Interviewer: A lysine stands out at this site, a long, charged side chain on strands rich in valine. The target is a DUF2158 domain-containing protein from Flavobacteriales, and the binder is a nanobody, numbered sequentially along its chain.

The target sequence is: MKTKEINIGDKIFHKSNSTIVWVVERITDDEVSCSTVIKETLEQKKETFTITSIEKCSEPTFYVSKRTNNNRY

The starting nanobody is: DVQLVESGGGLVQPGGSLRLSCAASESISGIFYMAWYRQGPGEQRELVAVILIFGDGSYADSVKGRFTISRDNAKNMVYLLMSNLRPEDTAVYYCNRLNSGPWGQGTQVTVSS

Backbone model:
Amino acid sequence: MKTKEINIGDKIFHKSNSTIVWVVERITDDEVSCSTVIKETLEQKKETFTITSIEKCSEPTFYVSKRTNNNRY
Amino acid sequence: DVQLVESGGGLVQPGGSLRLSCAASESISGIFYMAWYRQGPGEQRELVAVILIFGDGSYADSVKGRFTISRDNAKNMVYLLMSNLRPEDTAVYYCNRLNSGPWGQGTQVTVSS
């Protein structure tokens, strides 16, 4: 039931724009306060989203396939 | 209240490398954004790099591809690895929380041709 809970410090995106990654700073019952840094300007932005409008970013992908073909021994 | 001590600056030739260190007097593990700034002679202090609490870095265009920010929350350290240094990188470098003060003494980096 609660395996995908959002925690403070998690990376999230708003469903309307998955190209912007936000970090969760505060959580209430139904909202998440978060921030990001705009890559082009380094300006900090803060937003509050409803929990239903966001998703947790994927776990880092481990690149095993790139390593399997270079075994010298 | 958190004191920040910058170190690792020095005189280096163009194309050289330096690693700056920032030691915090208190835990930084709960600080979402740590940053390096620099101030050249007669210039305003400018933001150079920012690192998120879990390690992603963002950079000013002037240093992108040459500088790498990192943090070690367990040691209360923030680092700036500077590569392929240019004379225009000459400045006093400061570590801080993003958009915060007060400022430490900084560490002087001089790139002389």
């Amino acid at each position: 039931m609660k395996t995908k809970e959002i925690n403070i410090g998690d990376k999230i995106f708003h469903k309307s724009n998955s190209t912007i990654v936000w970090v969760v700073e505060r959580i209430t019952d139904d909202e998440v306060s978060c921030s990001t840094v705009i890559k082009e300007t380094l300006e900090q932005k803060k937003e509050t989203f409803t929990i239903t409008s966001i998703e947790k970013c994927s776990e880092p992908t481990f690149y095993v396939s790139k390593r399997t073909n270079n075994n010298r021994y | 209240d958190v004191q920040l001590v910058e170190s690792g600056g020095g005189l280096v030739q163009p194309g050289g490398s330096l690693r700056l260190s920032c030691a915090a007097s208190e835990s930084i593990s709960g600080i979402f954004y740590m940053a390096w700034y620099r101030q050249g002679p007669g210039e305003q202090r400018e933001l150079v790099a920012v690192i998120l609490i879990f390690g992603d870095g963002s950079y000013a265009d002037s240093v992108k591809g040459r500088f790498t920010i990192s943090r070690d929350n367990a040691k209360n350290m923030v680092y700036l690895l500077m590569s392929n240094l240019r004379p225009e990188d000459t400045a006093v470098y400061y570590c801080n929380r993003l958009n915060s003060g007060p400022w430490g003494q900084g560490t002087q980096v001089t790139v002389s041709s």

Designer: The structures here are modeled, so every effect on binding is a prediction rather than a measurement.

Interviewer: What happens with tryptophan in place of Phe32, in the binder's CDR1 loop?

Designer: Predicted affinity decreases. Neither version has a reliable placement on the target, so contacts cannot explain why.

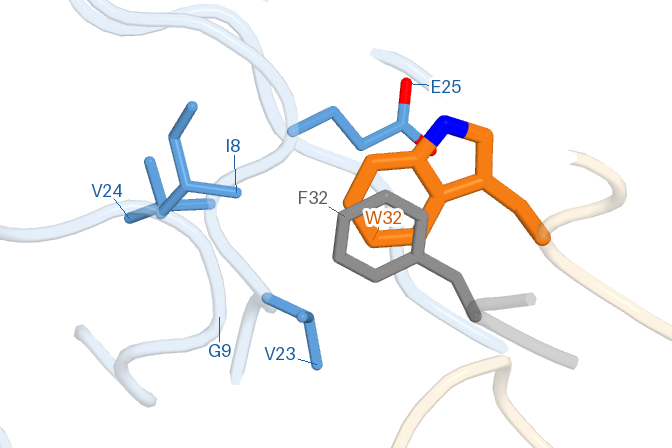
Tryptophan in place of Phe32 near target Ile8, Val23 and Glu25, with the old side chain gray, the new one orange and target residues blue. Here and below, any dashes link polar atoms that lie close in one sampled model; some don't hold up in repeat predictions, and the text doesn't count them.

Interviewer: Suppose that swap comes with tyrosine in place of Phe54 and histidine in place of Asp56, both in CDR2?

Designer: The combination is computed to be unfavorable. Its position is uncertain too, and the starting nanobody remains the working design.

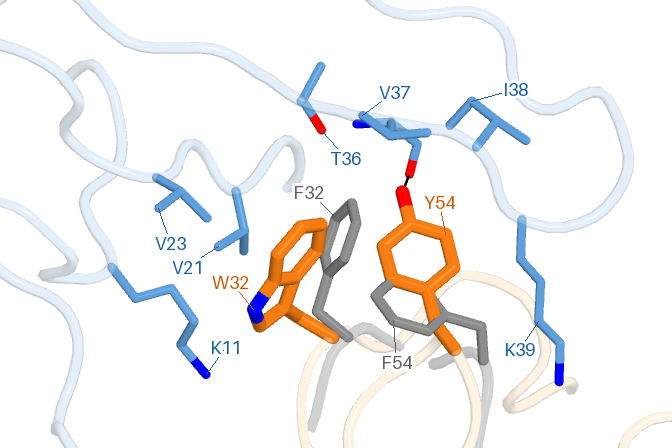
The swaps at 32 and 54, with the old binder overlaid on the new pose, near target Lys11, Val23 and Val37.

Interviewer: And isoleucine in place of Tyr33 in CDR1, with tyrosine in place of Leu52 and tryptophan in place of Asp56 in CDR2?

Designer: Predicted affinity decreases here as well. With no dependable pose, I cannot single out a cause.

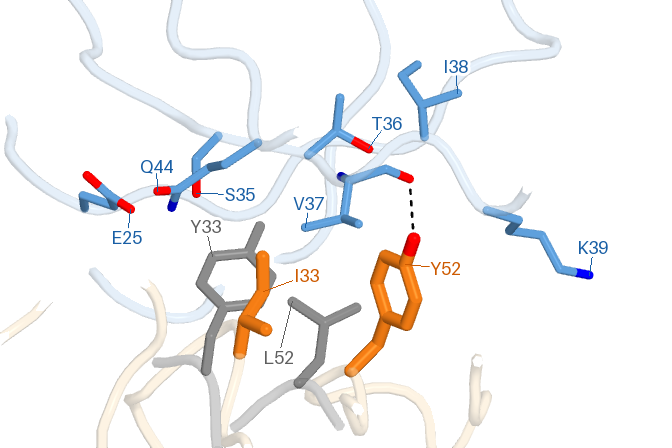
The swaps at 33 and 52, with target Ser35, Val37 and Lys39.

Interviewer: What about arginine in place of Phe54 alone?

Designer: That is computed to be unfavorable. A flexible positive side chain replaces an aromatic ring, but what either would touch is unclear.

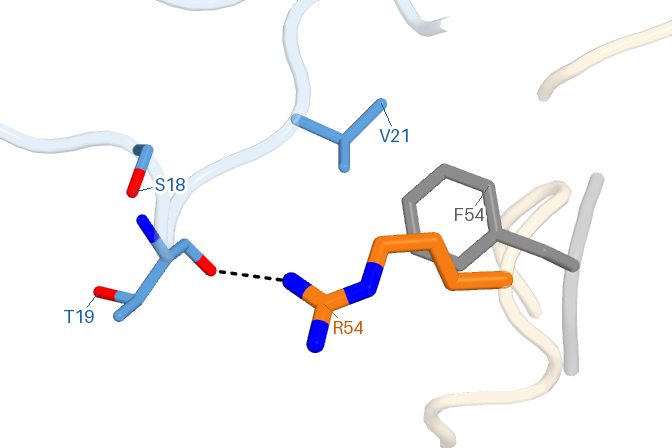
Arginine in place of Phe54, with the old binder overlaid on the new pose, near target Ser18, Thr19 and Val21.

Interviewer: Elsewhere in CDR2, take tryptophan in place of Val50, leucine in place of Ser58 and tryptophan in place of Tyr59.

Designer: Again predicted affinity decreases. The added hydrophobic bulk yields no settled binding mode, and none of these swaps is kept.

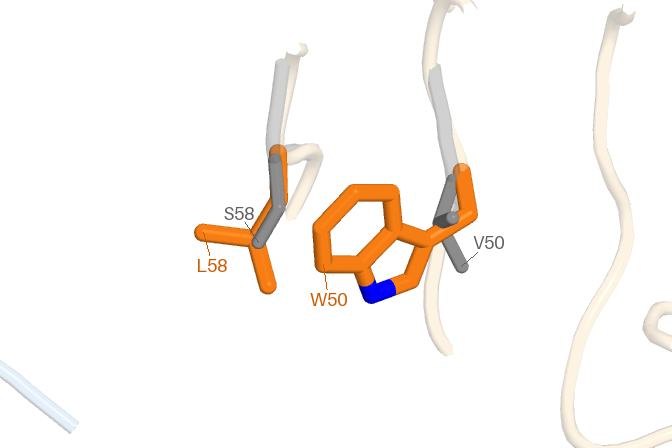
The swaps at 50 and 58, with the old binder overlaid on the new pose and no target residue close enough to draw.

Interviewer: How does valine in place of Leu52 fare?

Designer: Predicted affinity increases greatly, and this becomes the working design. The binder now has a well-defined pose, with its Val52 against target Val23. Valine is hydrophobic like leucine but one carbon shorter, so it may leave room for the surrounding loops to reach the target's strands.

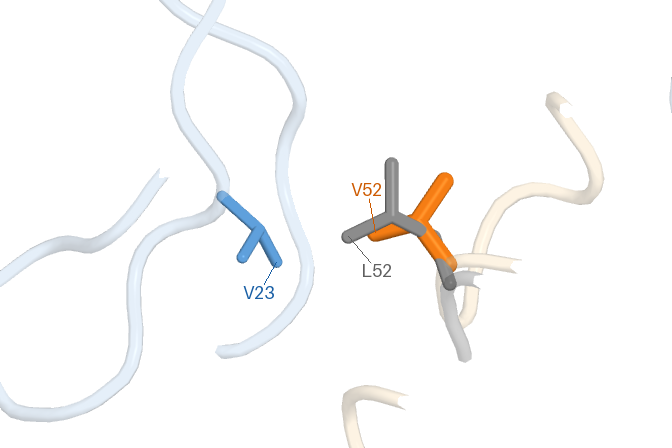
Valine in place of Leu52, beside target Val23.

Interviewer: From there, what does asparagine in place of Phe54 do?

Designer: It is computed to be strongly unfavorable. The ring lies across target Asp10, Lys11, Val21, Trp22 and Val23, whereas the small, polar asparagine keeps only Lys11. Losing that broad coverage probably explains the cost in this setting.

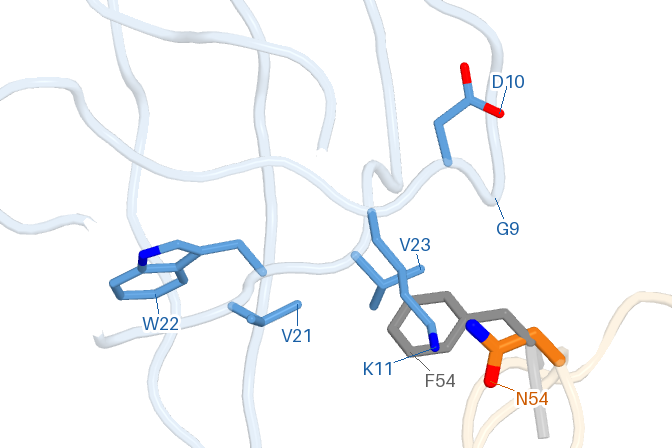
Asparagine in place of Phe54, with target Lys11, Val21, Trp22 and Val23.

Interviewer: What if that asparagine comes with tryptophan in place of Tyr33 and leucine in place of Tyr59?

Designer: Predicted affinity decreases sharply, and the pose becomes unreliable. In the working design, Tyr33 rests against target Val23, Ser35, Thr36 and Val37, hydrogen bonding to the Ser35 side chain and the backbones of Ser35 and Thr36. Changing it together with Phe54 may remove too much support.

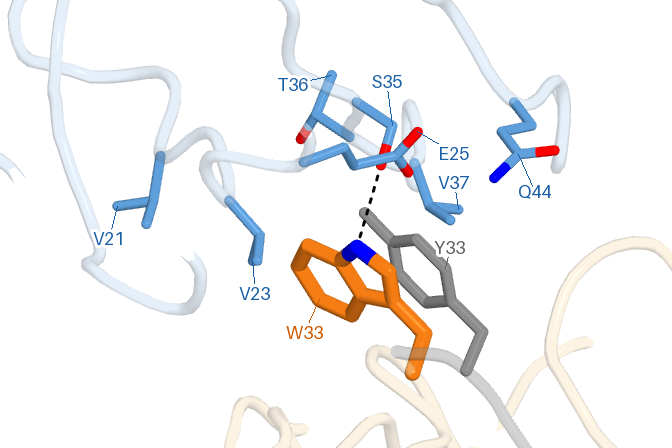
Tryptophan in place of Tyr33, with target Val23, Ser35, Thr36 and Val37.

Interviewer: And leucine in place of Tyr59 by itself?

Designer: Predicted affinity is essentially unchanged. Either side chain only grazes target Lys39 and Leu42, suggesting a peripheral position. Binder Ser58 gains a hydrogen bond to that lysine without evident benefit, and the working design keeps Tyr59.

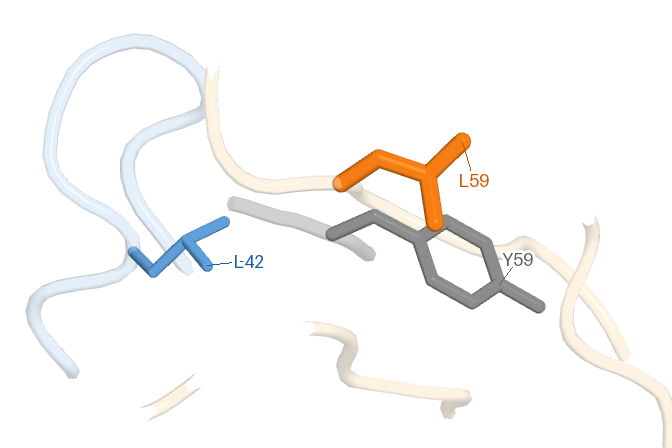
Leucine in place of Tyr59, near target Leu42.

Interviewer: Consider leucine in place of Ile53, proline in place of Phe54 and arginine in place of Tyr59, all in CDR2.

Designer: This design is computed to be highly unfavorable, with no trustworthy placement. Ile53 only brushes target Gly9 and Val23, and Tyr59 is similarly marginal. I suspect proline, which removes the aromatic ring and constrains the backbone, but its effect is not isolated.

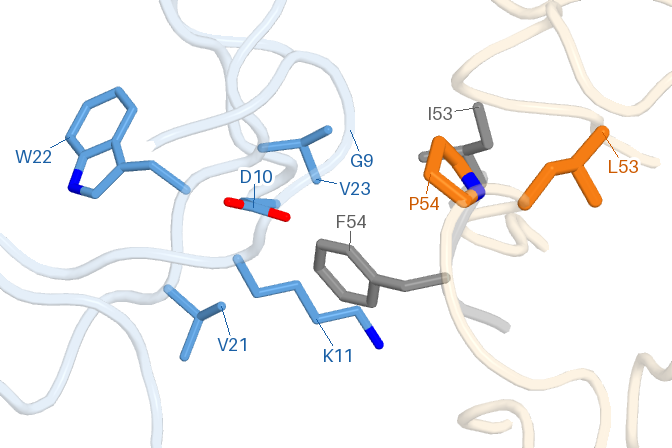
The swaps at 53 and 54, with target Gly9, Lys11 and Val23.

Interviewer: What about phenylalanine in place of Val52, histidine in place of Tyr59 and, in CDR3, methionine in place of Leu98?

Designer: Predicted affinity decreases, and the binder sits differently. Position 52 moves from target Val23 to Val37 and Lys39, position 98 moves from target Gln44 to Ile8 and Glu25, and His59 just skims target Leu42. The larger ring at 52 may not fit the earlier arrangement, though any of the swaps could contribute.

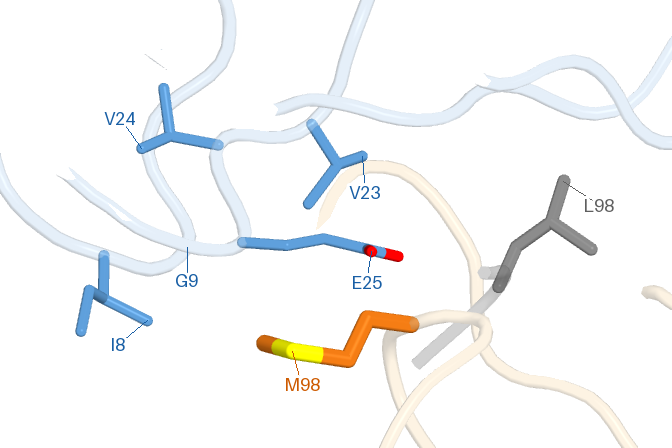
Methionine in place of Leu98, with the old binder overlaid on the new pose, near target Ile8 and Glu25.

Interviewer: How does tryptophan in place of Tyr33 do alone?

Designer: Predicted affinity decreases steeply. Tryptophan still meets target Thr36 and Val37 and hydrogen bonds to Ser35, but loses tyrosine's backbone bonds and its packing against Val23 and Ser35. Binder Phe54 also comes away from target Asp10, Lys11 and Val23, so the larger ring appears to disturb the neighboring loop's fit.

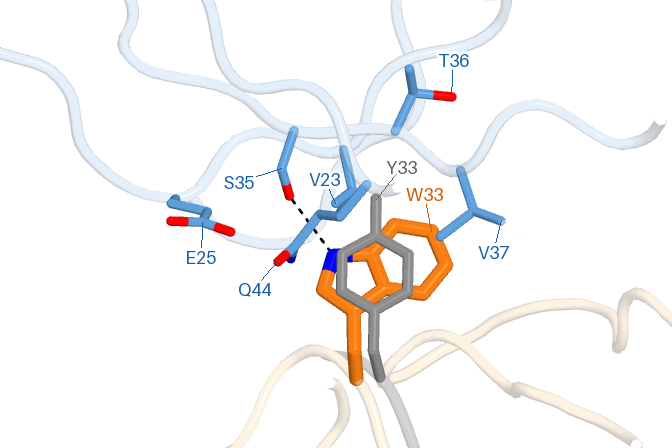
Tryptophan in place of Tyr33, near target Ser35, Thr36 and Val37.

Interviewer: And valine in place of Phe54?

Designer: It is computed to be very unfavorable, leaving no clear pose. Hydrophobicity alone seems insufficient, since valine probably cannot span the target surface from Lys11 to Val23 as the ring does.

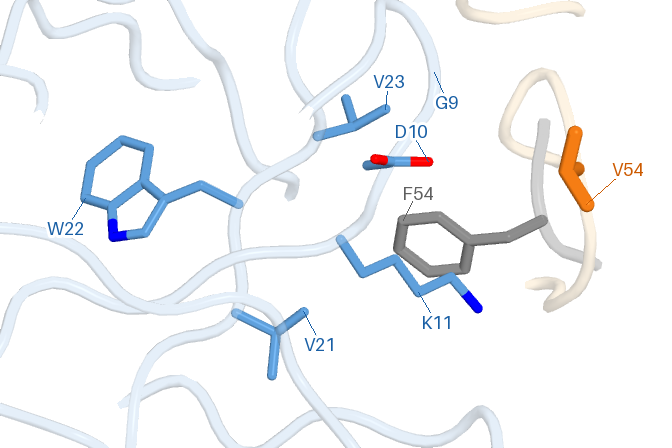
Valine in place of Phe54, with target Lys11, Trp22 and Val23.

Interviewer: Take arginine in place of Tyr33, valine in place of Ile53 and alanine in place of Ser58.

Designer: Predicted affinity decreases greatly, and the placement is uncertain. Ile53 makes little contact, and Ser58 only grazes target Val37, Lys39 and Leu42. Losing Tyr33's packing and hydrogen bonds is the likeliest cause, though not a proven one.

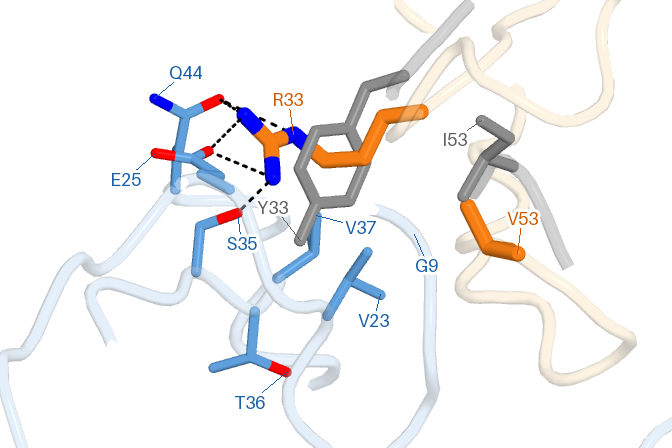
The swaps at 33 and 53, with target Gly9, Val23, Ser35 and Thr36.

Interviewer: What about serine in place of Val52, asparagine in place of Phe54 and leucine in place of Tyr59?

Designer: Together they are computed to be favorable, and all three enter the working design. Asn54 lies against target Lys11 and hydrogen bonds to the backbone of Gly9. Ser52 has no persistent contact, while Leu59 stays at the edge. Binder Phe32 loses its contact with target Val23, and binder Tyr33 its bond to the target's Thr36 backbone.

Alone, the asparagine is predicted to be very costly and the leucine neutral, so context matters. Perhaps the smaller serine lets CDR2 settle where asparagine can reach the target backbone, but the contacts only partly explain the gain.

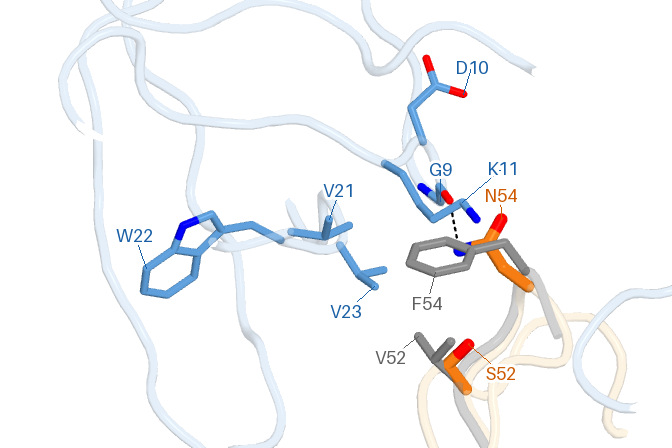
The swaps at 52 and 54, with target Gly9, Lys11 and Val23.

Interviewer: On that background, consider tryptophan in place of Tyr33, phenylalanine in place of Ser58 and tyrosine in place of Leu59.

Designer: Predicted affinity increases, making this the working design. Trp33 gives up tyrosine's packing and backbone bond at target Ser35, but keeps the side-chain bond and the Val37 contact, and adds Val23 and Thr36. Phe58 presses against target Val37 and Lys39, which serine hardly reaches; a ring suits both valine and lysine's hydrocarbon stem. Tyr59 remains marginal.

Tryptophan is strongly disfavored alongside Val52 and Phe54, so the slimmer residues now there may accommodate it. Still, no single swap can take the credit.

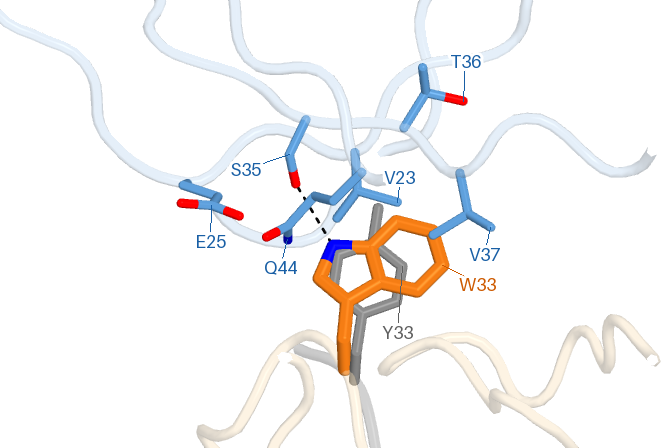
Tryptophan in place of Tyr33, among target Val23, Ser35, Thr36 and Val37.

Interviewer: What does tyrosine in place of Phe58 change?

Designer: The swap is computed to be about neutral. Both rings cover target Val37 and Lys39, so the hydroxyl seems to add little. Phe58 stays.

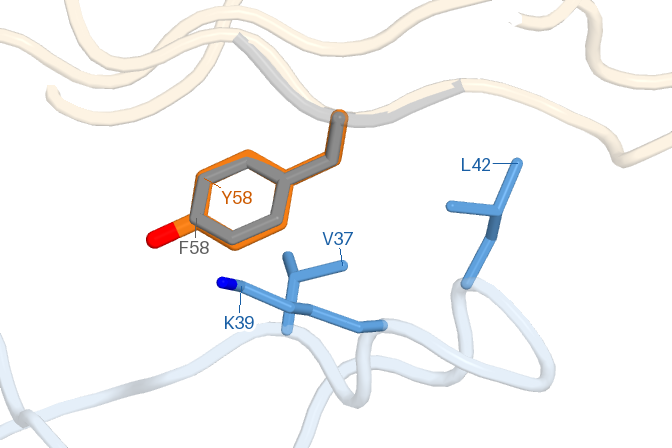
Tyrosine in place of Phe58, with the old binder overlaid on the new pose, near target Val37, Lys39 and Leu42.

Interviewer: And tyrosine in place of Phe32, phenylalanine in place of Trp33 and asparagine in place of Phe58?

Designer: Predicted affinity decreases sharply, with no dependable pose. In the working design, Phe32 sits against target Ile8 and Glu25, where a hydroxyl might interfere. The Phe33 ring cannot hydrogen bond to target Ser35, and Asn58 offers less surface to target Val37. Any of these could matter.

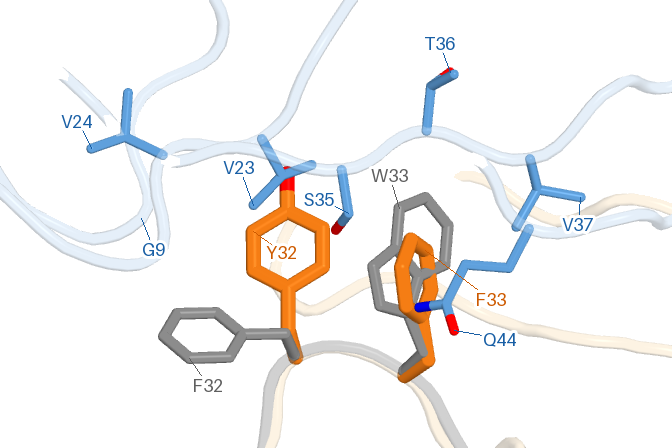
The swaps at 32 and 33, overlaid on the earlier design's pose, near target Val23, Ser35 and Val37.

Interviewer: How about tryptophan in place of Phe32, leucine in place of Asn54 and methionine in place of Tyr59?

Designer: That is computed to be strongly unfavorable, and the binder has no settled position. Leucine's side chain cannot make asparagine's bond to target Gly9, and tryptophan may crowd target Ile8 and Glu25, though the effects cannot be separated.

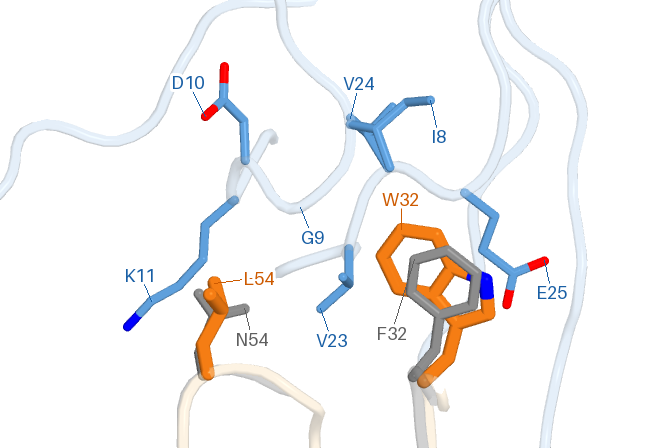
The swaps at 32 and 54, with target Ile8, Gly9, Lys11 and Glu25.

Interviewer: Which design comes out best overall?

Designer: The one carrying Trp33, Ser52, Asn54 and Phe58, with a confidently modeled interface and predicted affinity far above the start.

Its sequence is: DVQLVESGGGLVQPGGSLRLSCAASESISGIFWMAWYRQGPGEQRELVAVISINGDGFYADSVKGRFTISRDNAKNMVYLLMSNLRPEDTAVYYCNRLNSGPWGQGTQVTVSS

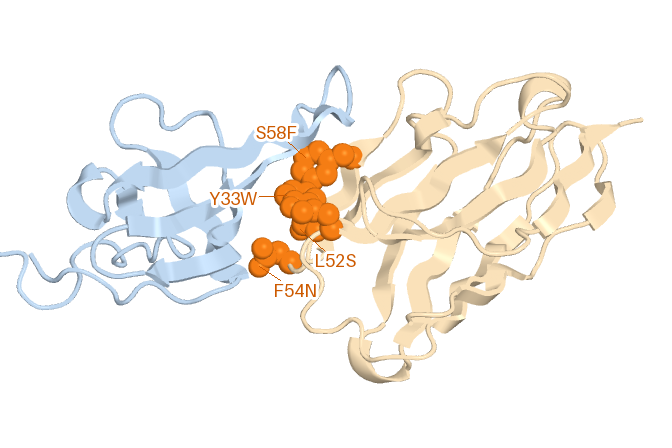
The final complex, with the target pale blue, the binder pale orange and side chains that differ from the start as orange spheres.

Interviewer: So what does this target want from a binder?

Designer: The predictions favor aromatic rings over its strands: binder Phe32 against target Ile8 and Glu25, Trp33 over target Val23, Thr36 and Val37 with a bond to Ser35, and phenylalanine or tyrosine at 58 against target Val37 and Lys39.

Around those rings, binder Asn54 bonds to the target's Gly9 backbone, and binder Asp56 forms a salt bridge with the target's strand lysine, Lys11. Binder Leu98 and Asn99 meet target Gln44 through packing and a hydrogen bond respectively, while framework Leu47 rests against target Leu42.

The predictions also favor a small residue at 52 and tolerate tyrosine or leucine at 59. They disfavor designs with bulk at 52, aliphatic side chains at 54, or anything tried at 33 other than a hydrogen-bonding aromatic. Trp33 and Asn54 are favored only in combinations that include Ser52, so those positions are best judged together.